# Antibody mutations at the loop tyrosine of IF-1

A tyrosine sits in a loop of translation initiation factor IF-1 from Actinomycetota, between a threonine and an aspartate. Several loops of the starting antibody Fv meet it, while others reach the neighboring strands. The structures and binding effects described here are all computed, and none is measured.

Target sequence: MSNDDYIKASGTVLQVMGNATFKVEVEGGLEVMAKAAGRMRRGRKIRILPGDKVEVEVSTYDPTKGRIVWRYR

Starting Fv: VH: QVQLQQSGAELAKPGASVNLSCKASGYTSTNSLMHWVKQRPGQGLEWIGYIFPVLDHTSYNQQFKDKATLTADKSSSTAYMQLSRLTYEDSSVYYCARADYGSPETDELKVVWGTGTTVTVSS VL: DVLMTQIPLSLPVSLGDQASISCRSSQNLVDDDGDTHLEWYLQKPGQSPKLLIYKVSNRASGVPDRFSGSGSGTDFTLKISRVEAEDLGVYYCFQSLRHPGTFGSGTKLEIK

Folding the sequences together gives this model.
Amino acid sequence: MSNDDYIKASGTVLQVMGNATFKVEVEGGLEVMAKAAGRMRRGRKIRILPGDKVEVEVSTYDPTKGRIVWRYR
Amino acid sequence: QVQLQQSGAELAKPGASVNLSCKASGYTSTNSLMHWVKQRPGQGLEWIGYIFPVLDHTSYNQQFKDKATLTADKSSSTAYMQLSRLTYEDSSVYYCARADYGSPETDELKVVWGTGTTVTVSS
Amino acid sequence: DVLMTQIPLSLPVSLGDQASISCRSSQNLVDDDGDTHLEWYLQKPGQSPKLLIYKVSNRASGVPDRFSGSGSGTDFTLKISRVEAEDLGVYYCFQSLRHPGTFGSGTKLEIK
Repeated sequence: MSNDDYIKASGTVLQVMGNATFKVEVEGGLEVMAKAAGRMRRGRKIRILPGDKVEVEVSTYDPTKGRIVWRYR
Repeated sequence: QVQLQQSGAELAKPGASVNLSCKASGYTSTNSLMHWVKQRPGQGLEWIGYIFPVLDHTSYNQQFKDKATLTADKSSSTAYMQLSRLTYEDSSVYYCARADYGSPETDELKVVWGTGTTVTVSS
Repeated sequence: DVLMTQIPLSLPVSLGDQASISCRSSQNLVDDDGDTHLEWYLQKPGQSPKLLIYKVSNRASGVPDRFSGSGSGTDFTLKISRVEAEDLGVYYCFQSLRHPGTFGSGTKLEIK
């Protein structure tokens, strides 16, 4: 990751886009295109599906982009 | 079309505080950031920080973290900056600038700047 | 902080000339997706700044095609193919990928 800052937000997965990329509705009705973080892809098979609740790190240079860092049960 | 209306000129004494406002009118979206920028007379631009009201998030240039406090009122679409413990070095024009990123699919950036508020610190 | 160095600081021109303004960053401005986050702003005399170019080469809405941006990594250029009177003012490059956001020192485009 090349930026030095991020905004944590909770959200719900709206759509699976492929290539570990997901459209997520975060707090306040924002839509974010988020990739699953590398740590979610390494060593564990975590499937992220529409309706899942997630934690997203929203980009500070473009708040329409982010990464999923956690999936809630 | 979005327009930004900034509050009027401020004259203050050293040590005082001032509050600047920036009201957005027209269509506004939820994925925009309100930035604040300083420009000393005849000089360049300095980034102060931003507020992202939808997520209640602020970010500051460390040079301004003890000088500026950013807030917003979502119901009135107004962003605020308080400048505290004013010195003569704080005499400047202060701009708000709203960055709107559209949707994740468009990859488009629109930026609208306010007209600026002149702050003069004088004894 | 990322240092943004602009050259020249002043660029005297005649109307109709080509103009070229350089911006160099002390760190690359490339994000994880390969996009480069470099913007150009123009501040005309007595006015607020306005966005000209984002992501190195994308013109903002309403910006004439005589403005073009290019570059990669740490070296960036804004070109104006035929300078008009309305193009006079101070040009700034800006990055916000690396916190804190930083502007270049500015290049004043003025009449000879």

Antibody residues carry the prefix H: (heavy chain) or L: (light chain), and target residues have no prefix. Numbering is sequential along each chain. Each mutant is made from and compared with the working design, meaning the best one so far.

## 1. L:Lys55Gln

L:Lys55, in CDR-L2, lies near the like charge of Lys65. With glutamine there, predicted affinity is lower. The new residue has no steady target contact. H:Asp107 gains a salt bridge to Lys65, but L:Asp31 and L:Leu97 leave Tyr61, and L:Asp33 loses its bridge to Lys35. The lysine may help position the light chain despite the apparent repulsion.

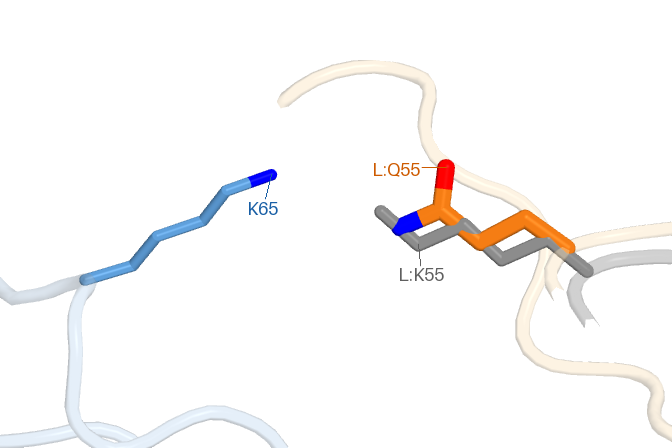
L:Lys55Gln near Lys65, with the old side chain in gray, the new one in orange and the target in blue. Throughout, dashed lines are the polar contacts of just the one model drawn; the text counts only contacts that most of the models share.

## 2. L:Asp31Ile

In CDR-L1, L:Asp31 rests against Tyr61. Isoleucine leaves predicted affinity about the same. It makes no lasting contact, and the salt bridges from L:Asp33 to Lys35 and from L:Asp35 to Lys65 disappear. The contacts do not explain why these losses cost so little.

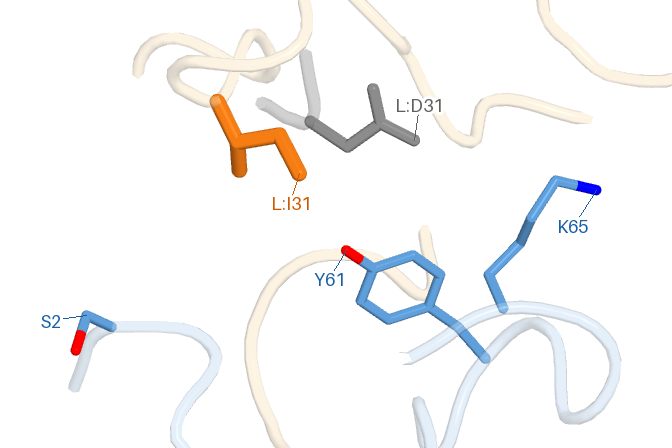
L:Asp31Ile with Ser2, Tyr61 and Lys65.

## 3. L:Lys55Tyr

The lysine near Lys65 now becomes a tyrosine. This mutation is predicted to destabilize the complex, although L:Tyr55 hydrogen-bonds to Asp62. Glutamine and tyrosine both remove a positive charge, which suggests that the charge is useful near Asp62 and the acidic CDR-L1.

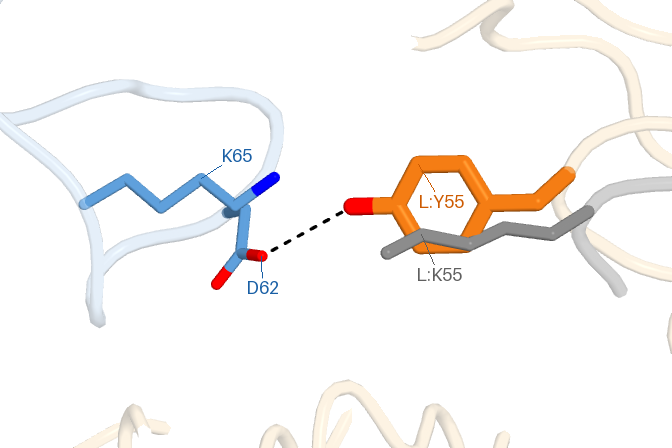
L:Lys55Tyr beside Asp62 and Lys65.

## 4. H:Tyr101Leu and L:Leu97Phe

H:Tyr101, in CDR-H3, hydrogen-bonds to the Tyr61 backbone and lies against Asp62 and Pro63. L:Leu97, in CDR-L3, contacts Tyr61. The double mutant has lower predicted affinity. H:Leu101 retains only Asp62, while L:Phe97 grazes Asn3 and Asp5. H:Leu33 gains contact with Thr60, but L:Asp31 leaves Tyr61 and H:Leu55 leaves Leu30. A looser hold on Tyr61 is a likely cause, and either mutation could be responsible.

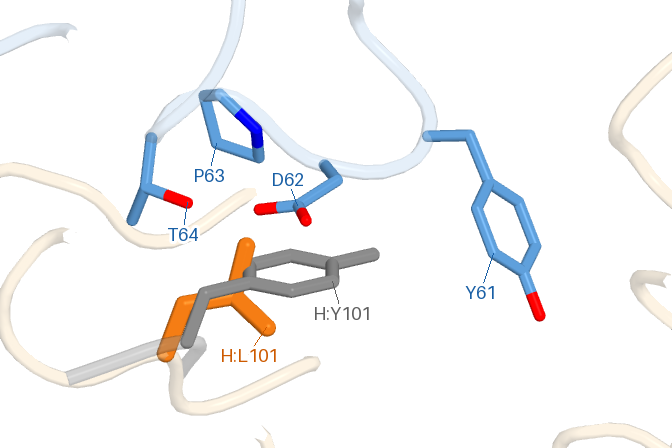
H:Tyr101Leu with Tyr61, Asp62, Pro63 and Thr64.

## 5. H:Ser103Val

H:Ser103 of CDR-H3 only brushes Thr64. Predicted affinity is essentially unchanged with valine. The contact stays just as faint, so the added hydrophobic surface probably finds little to cover.

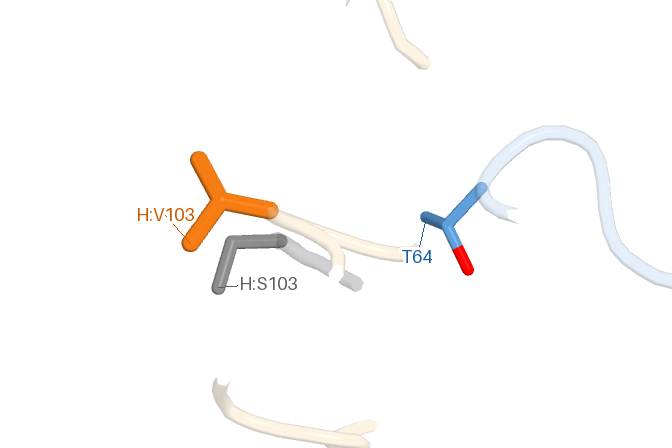
H:Ser103Val next to Thr64.

## 6. H:Leu55Tyr

H:Leu55, in CDR-H2, sits against Ile7, Glu27 and Leu30 on the target's strands. Tyrosine is predicted to stabilize the complex. It keeps those partners and adds Val26, plausibly because the ring covers more of this largely hydrophobic patch. Meanwhile H:Phe52 leaves Leu30, H:Val54 leaves Gly28, and H:Glu105 comes near the like charge of Glu31. The mutant becomes the working design.

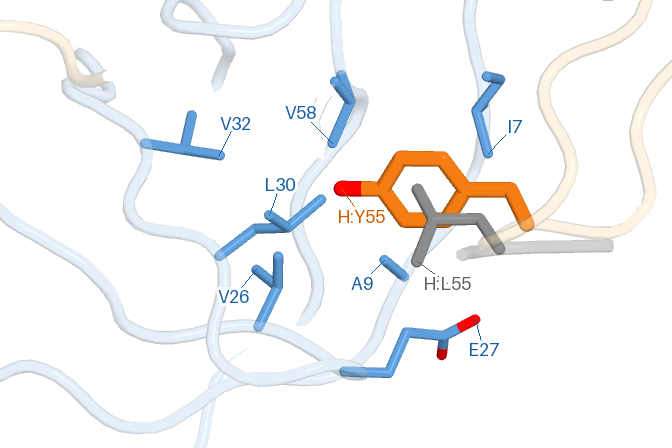
H:Leu55Tyr at the patch around Ile7, Val26, Glu27 and Leu30.

## 7. H:Glu105Arg

H:Glu105, in CDR-H3, forms a salt bridge with Lys23 while lying close to Glu31. Reversing its charge gives lower predicted affinity. The arginine sits near Lys23, turning an attraction into a likely repulsion, and H:Val54 loses contact with Leu30. Lys23 appears to matter more than Glu31 in setting the preferred charge.

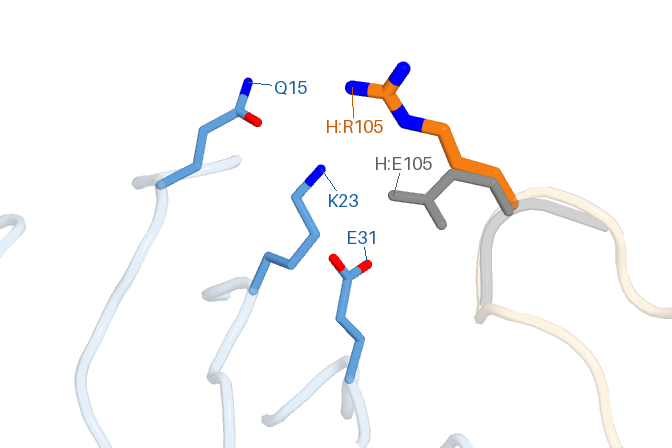
H:Glu105Arg with Gln15, Lys23 and Glu31.

## 8. L:His37Tyr

L:His37 of CDR-L1 lies against Tyr61. Predicted affinity is higher with tyrosine, and the mutation is carried forward. The new residue contacts Tyr61 and Asp62 and hydrogen-bonds to Asp62 and Lys65. Its longer reach probably lets it combine ring packing with polar bonds.

Nearby, L:Asp31 gains a hydrogen bond to Tyr61, and H:Tyr50 trades packing on Thr60 for a bond to its backbone. H:Tyr55 loses Val26, and H:Tyr101 loses Asp62.

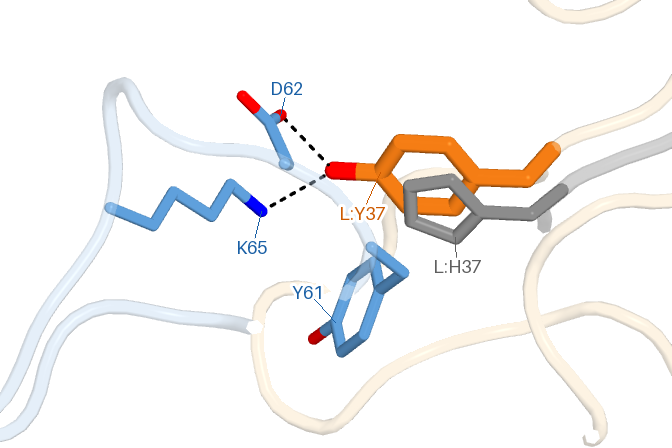
L:His37Tyr with Tyr61, Asp62 and Lys65.

## 9. L:Ser96Arg

L:Ser96, in CDR-L3, makes only glancing contact with Tyr61. Arginine is predicted to destabilize the complex. It hydrogen-bonds to the Tyr61 backbone, and H:Tyr101 regains Asp62, but H:Tyr50 reverts from bonding to packing at Thr60. H:Tyr55 also loses a contact with Val58, and H:Pro104 one with Val32. Making room for the long side chain may shift the heavy chain off these hydrophobic partners.

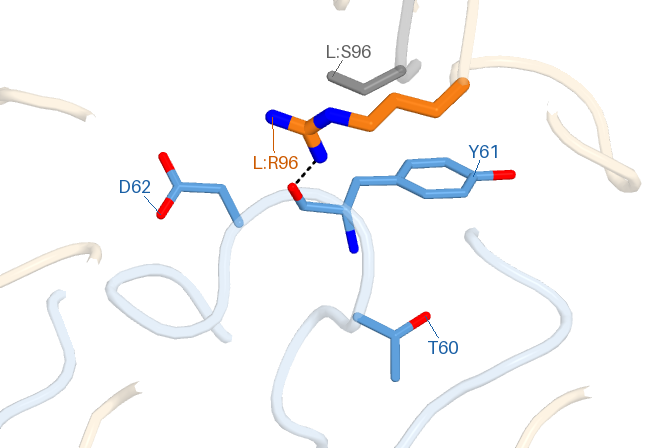
L:Ser96Arg with Thr60, Tyr61 and Asp62.

## 10. H:Leu33Gln and H:Asp107Asn

Neither H:Leu33 in CDR-H1 nor H:Asp107 in CDR-H3 has a steady target contact in the working design. Together the mutations give higher predicted affinity, and both are kept. H:Gln33 hydrogen-bonds to the Thr60 backbone as H:Tyr50 gives up that role, and H:Tyr55 regains Val26. H:Asn107 makes no lasting contact. The new bond may help, as may removing a negative charge that began near Asp62, but the effects cannot be separated.

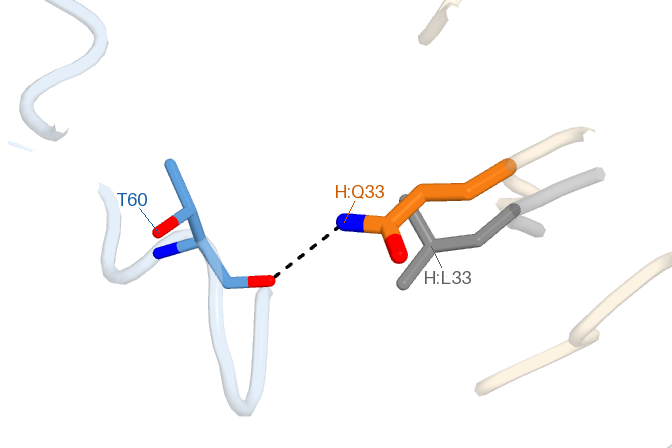
H:Leu33Gln beside Thr60.

## 11. L:His99Ser

L:His99 of CDR-L3 grazes Met1, Ser2 and Asp5 at the target's N-terminus. The serine mutant shows no appreciable change in predicted affinity. Those light contacts vanish, suggesting that they contribute little.

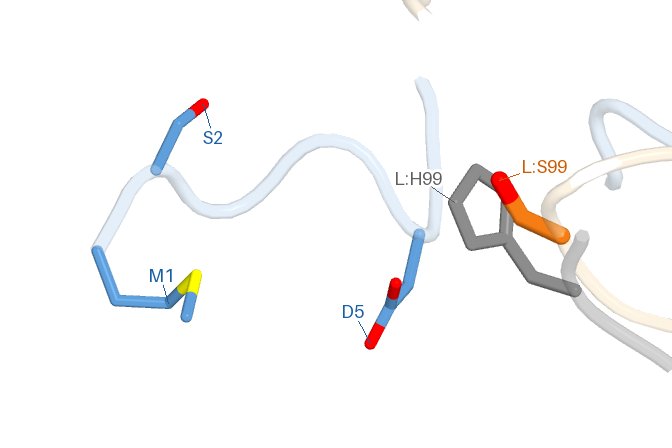
L:His99Ser with Met1, Ser2 and Asp5.

## 12. H:Tyr55Leu and H:Ser103Gly

H:Tyr55 now covers Ile7, Val26, Glu27, Leu30 and Val58, while H:Ser103 skims Thr64. The pair of mutations is predicted to be roughly neutral. Leucine keeps Ile7, Leu30 and Val58, and glycine still skims Thr64. H:Phe52 moves from Ile7 to Leu30, H:Val54 moves from Leu30 to Gly28, and H:Tyr50 takes over the Thr60 backbone bond from H:Gln33. This repacking, or the glycine, may make up for the lost ring, so tyrosine's earlier advantage seems to depend on context.

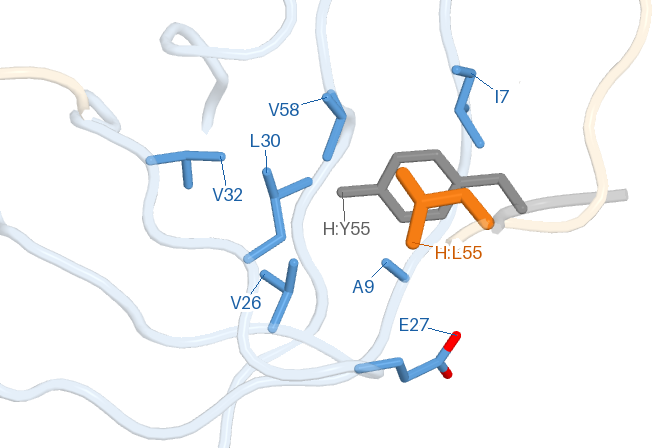
H:Tyr55Leu with Ile7, Val26, Glu27, Leu30 and Val58.

## 13. H:Tyr101Ile and H:Gly102Pro

H:Tyr101 rests on Pro63, and H:Gly102 lightly touches Thr64. For this double mutant, predicted affinity is lower. Isoleucine keeps Pro63 and the new proline presses on Thr64, but H:Pro104 loses Val32 and Thr64, and H:Gln33 loses its bond to Thr60. Proline and β-branched isoleucine both restrict the backbone, so either may reshape CDR-H3.

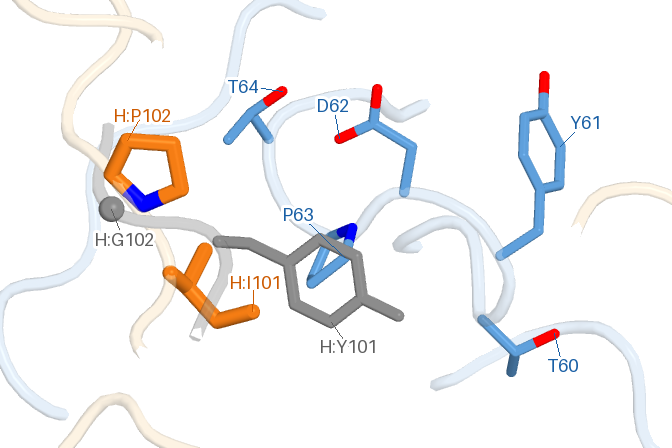
H:Tyr101Ile and H:Gly102Pro along the loop from Thr60 to Thr64.

## 14. H:Tyr55Glu

Glutamate replaces the ring that spans Ile7, Val26, Glu27, Leu30 and Val58. The mutation is predicted to destabilize the complex severely. Only the Ile7 contact survives. A carboxylate is costly to bury among hydrophobic side chains and may also be repelled by Glu27, problems that neither leucine nor tyrosine has.

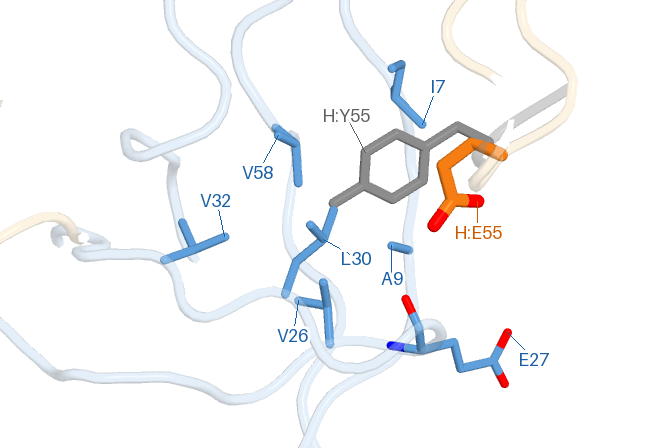
H:Tyr55Glu at the patch around Ile7, Val26, Glu27, Leu30 and Val58.

## 15. H:Tyr101His and L:His99Ser

H:Tyr101 contacts Pro63, and L:His99 brushes the target's N-terminus. Changing both leaves predicted affinity about level. H:His101 stays on Pro63, while L:Ser99 again has no steady partner. Since the serine alone is neutral, a smaller ring seems sufficient at H:101.

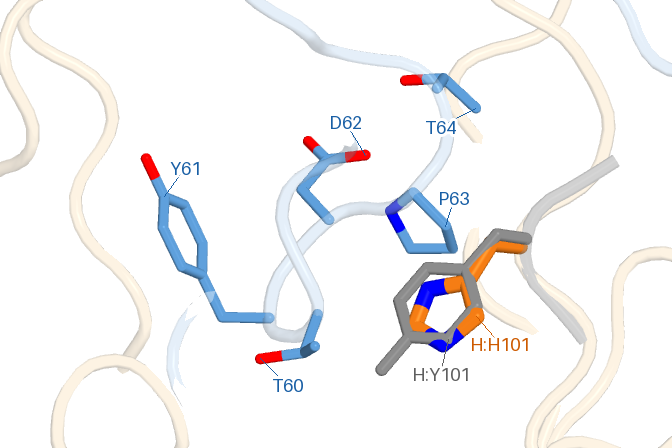
H:Tyr101His with Tyr61, Asp62, Pro63 and Thr64.

## 16. H:Thr106Asp

H:Thr106, in CDR-H3, has no lasting contact with the target. Aspartate is predicted to have little effect on the complex. It finds no partner either, and its charge is probably too far from the target to matter.

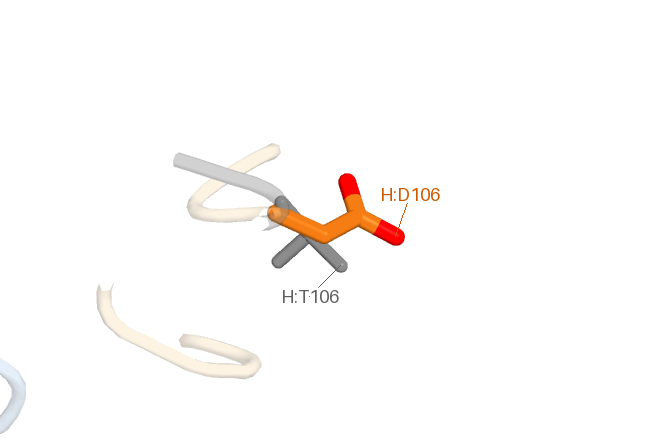
H:Thr106Asp, with no target residue close enough to be drawn.

## 17. L:Asp35Gly

L:Asp35 of CDR-L1 forms a salt bridge with Lys65. Predicted affinity stays about the same with glycine, even though the bridge is gone. In the working design L:Asp31 and L:Asp33 also pair with Lys65, which may make this aspartate redundant.

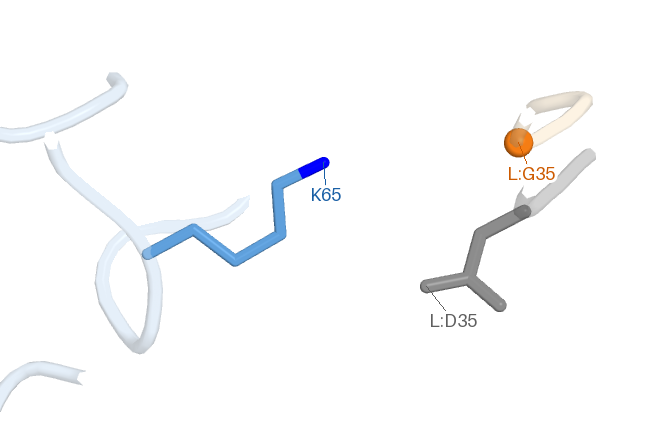
L:Asp35Gly near Lys65.

## The final design

The best design is mutant 10, which carries H:Leu33Gln, H:Leu55Tyr, H:Asp107Asn and L:His37Tyr. Its predicted affinity is far higher than that of the starting Fv, and its interface is modelled with confidence.

Final Fv: VH: QVQLQQSGAELAKPGASVNLSCKASGYTSTNSQMHWVKQRPGQGLEWIGYIFPVYDHTSYNQQFKDKATLTADKSSSTAYMQLSRLTYEDSSVYYCARADYGSPETNELKVVWGTGTTVTVSS VL: DVLMTQIPLSLPVSLGDQASISCRSSQNLVDDDGDTYLEWYLQKPGQSPKLLIYKVSNRASGVPDRFSGSGSGTDFTLKISRVEAEDLGVYYCFQSLRHPGTFGSGTKLEIK

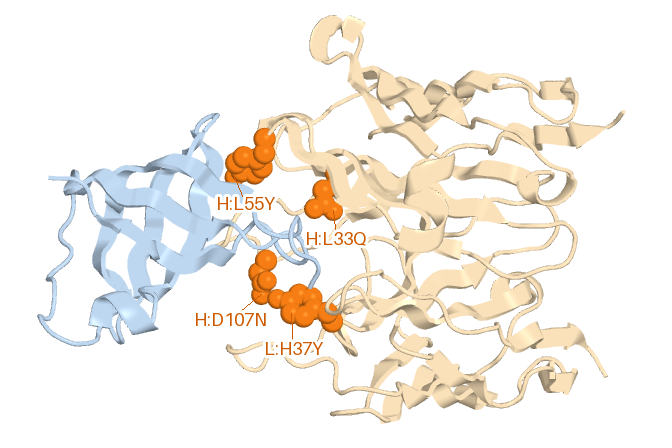
The final complex, with the target in pale blue, the Fv in pale orange and the side chains that differ from the start as orange spheres.

## What IF-1 wants from a binder

The predictions favor hydrophobic cover for the strand patch of Ile7, Val26, Leu30 and Val58. H:55 is central here, with tyrosine preferred and leucine workable in some contexts. H:Phe52, H:Val54 and H:Pro104 add packing on the strands.

At the Tyr61 loop, they favor side chains that both pack and hydrogen-bond. Tyrosine at L:37 reaches Tyr61, Asp62 and Lys65, while L:Leu97 flanks Tyr61 and a tyrosine or histidine at H:101 rests on Pro63. Glutamine at H:33 bonds to the Thr60 backbone, though its benefit is seen only together with H:Asn107.

Among the charges, the predictions favor glutamate at H:105 opposite Lys23, and lysine at L:55, which pairs with Asp62 in the final model. Individual CDR-L1 aspartates appear less critical, and L:99, H:103 and H:106 tolerate the changes tried.

Above all, avoid an acidic side chain at H:55. The predictions also disfavor arginine at H:105 or L:96, a neutral replacement for L:Lys55, and the pairs H:Tyr101Leu with L:Leu97Phe and H:Tyr101Ile with H:Gly102Pro.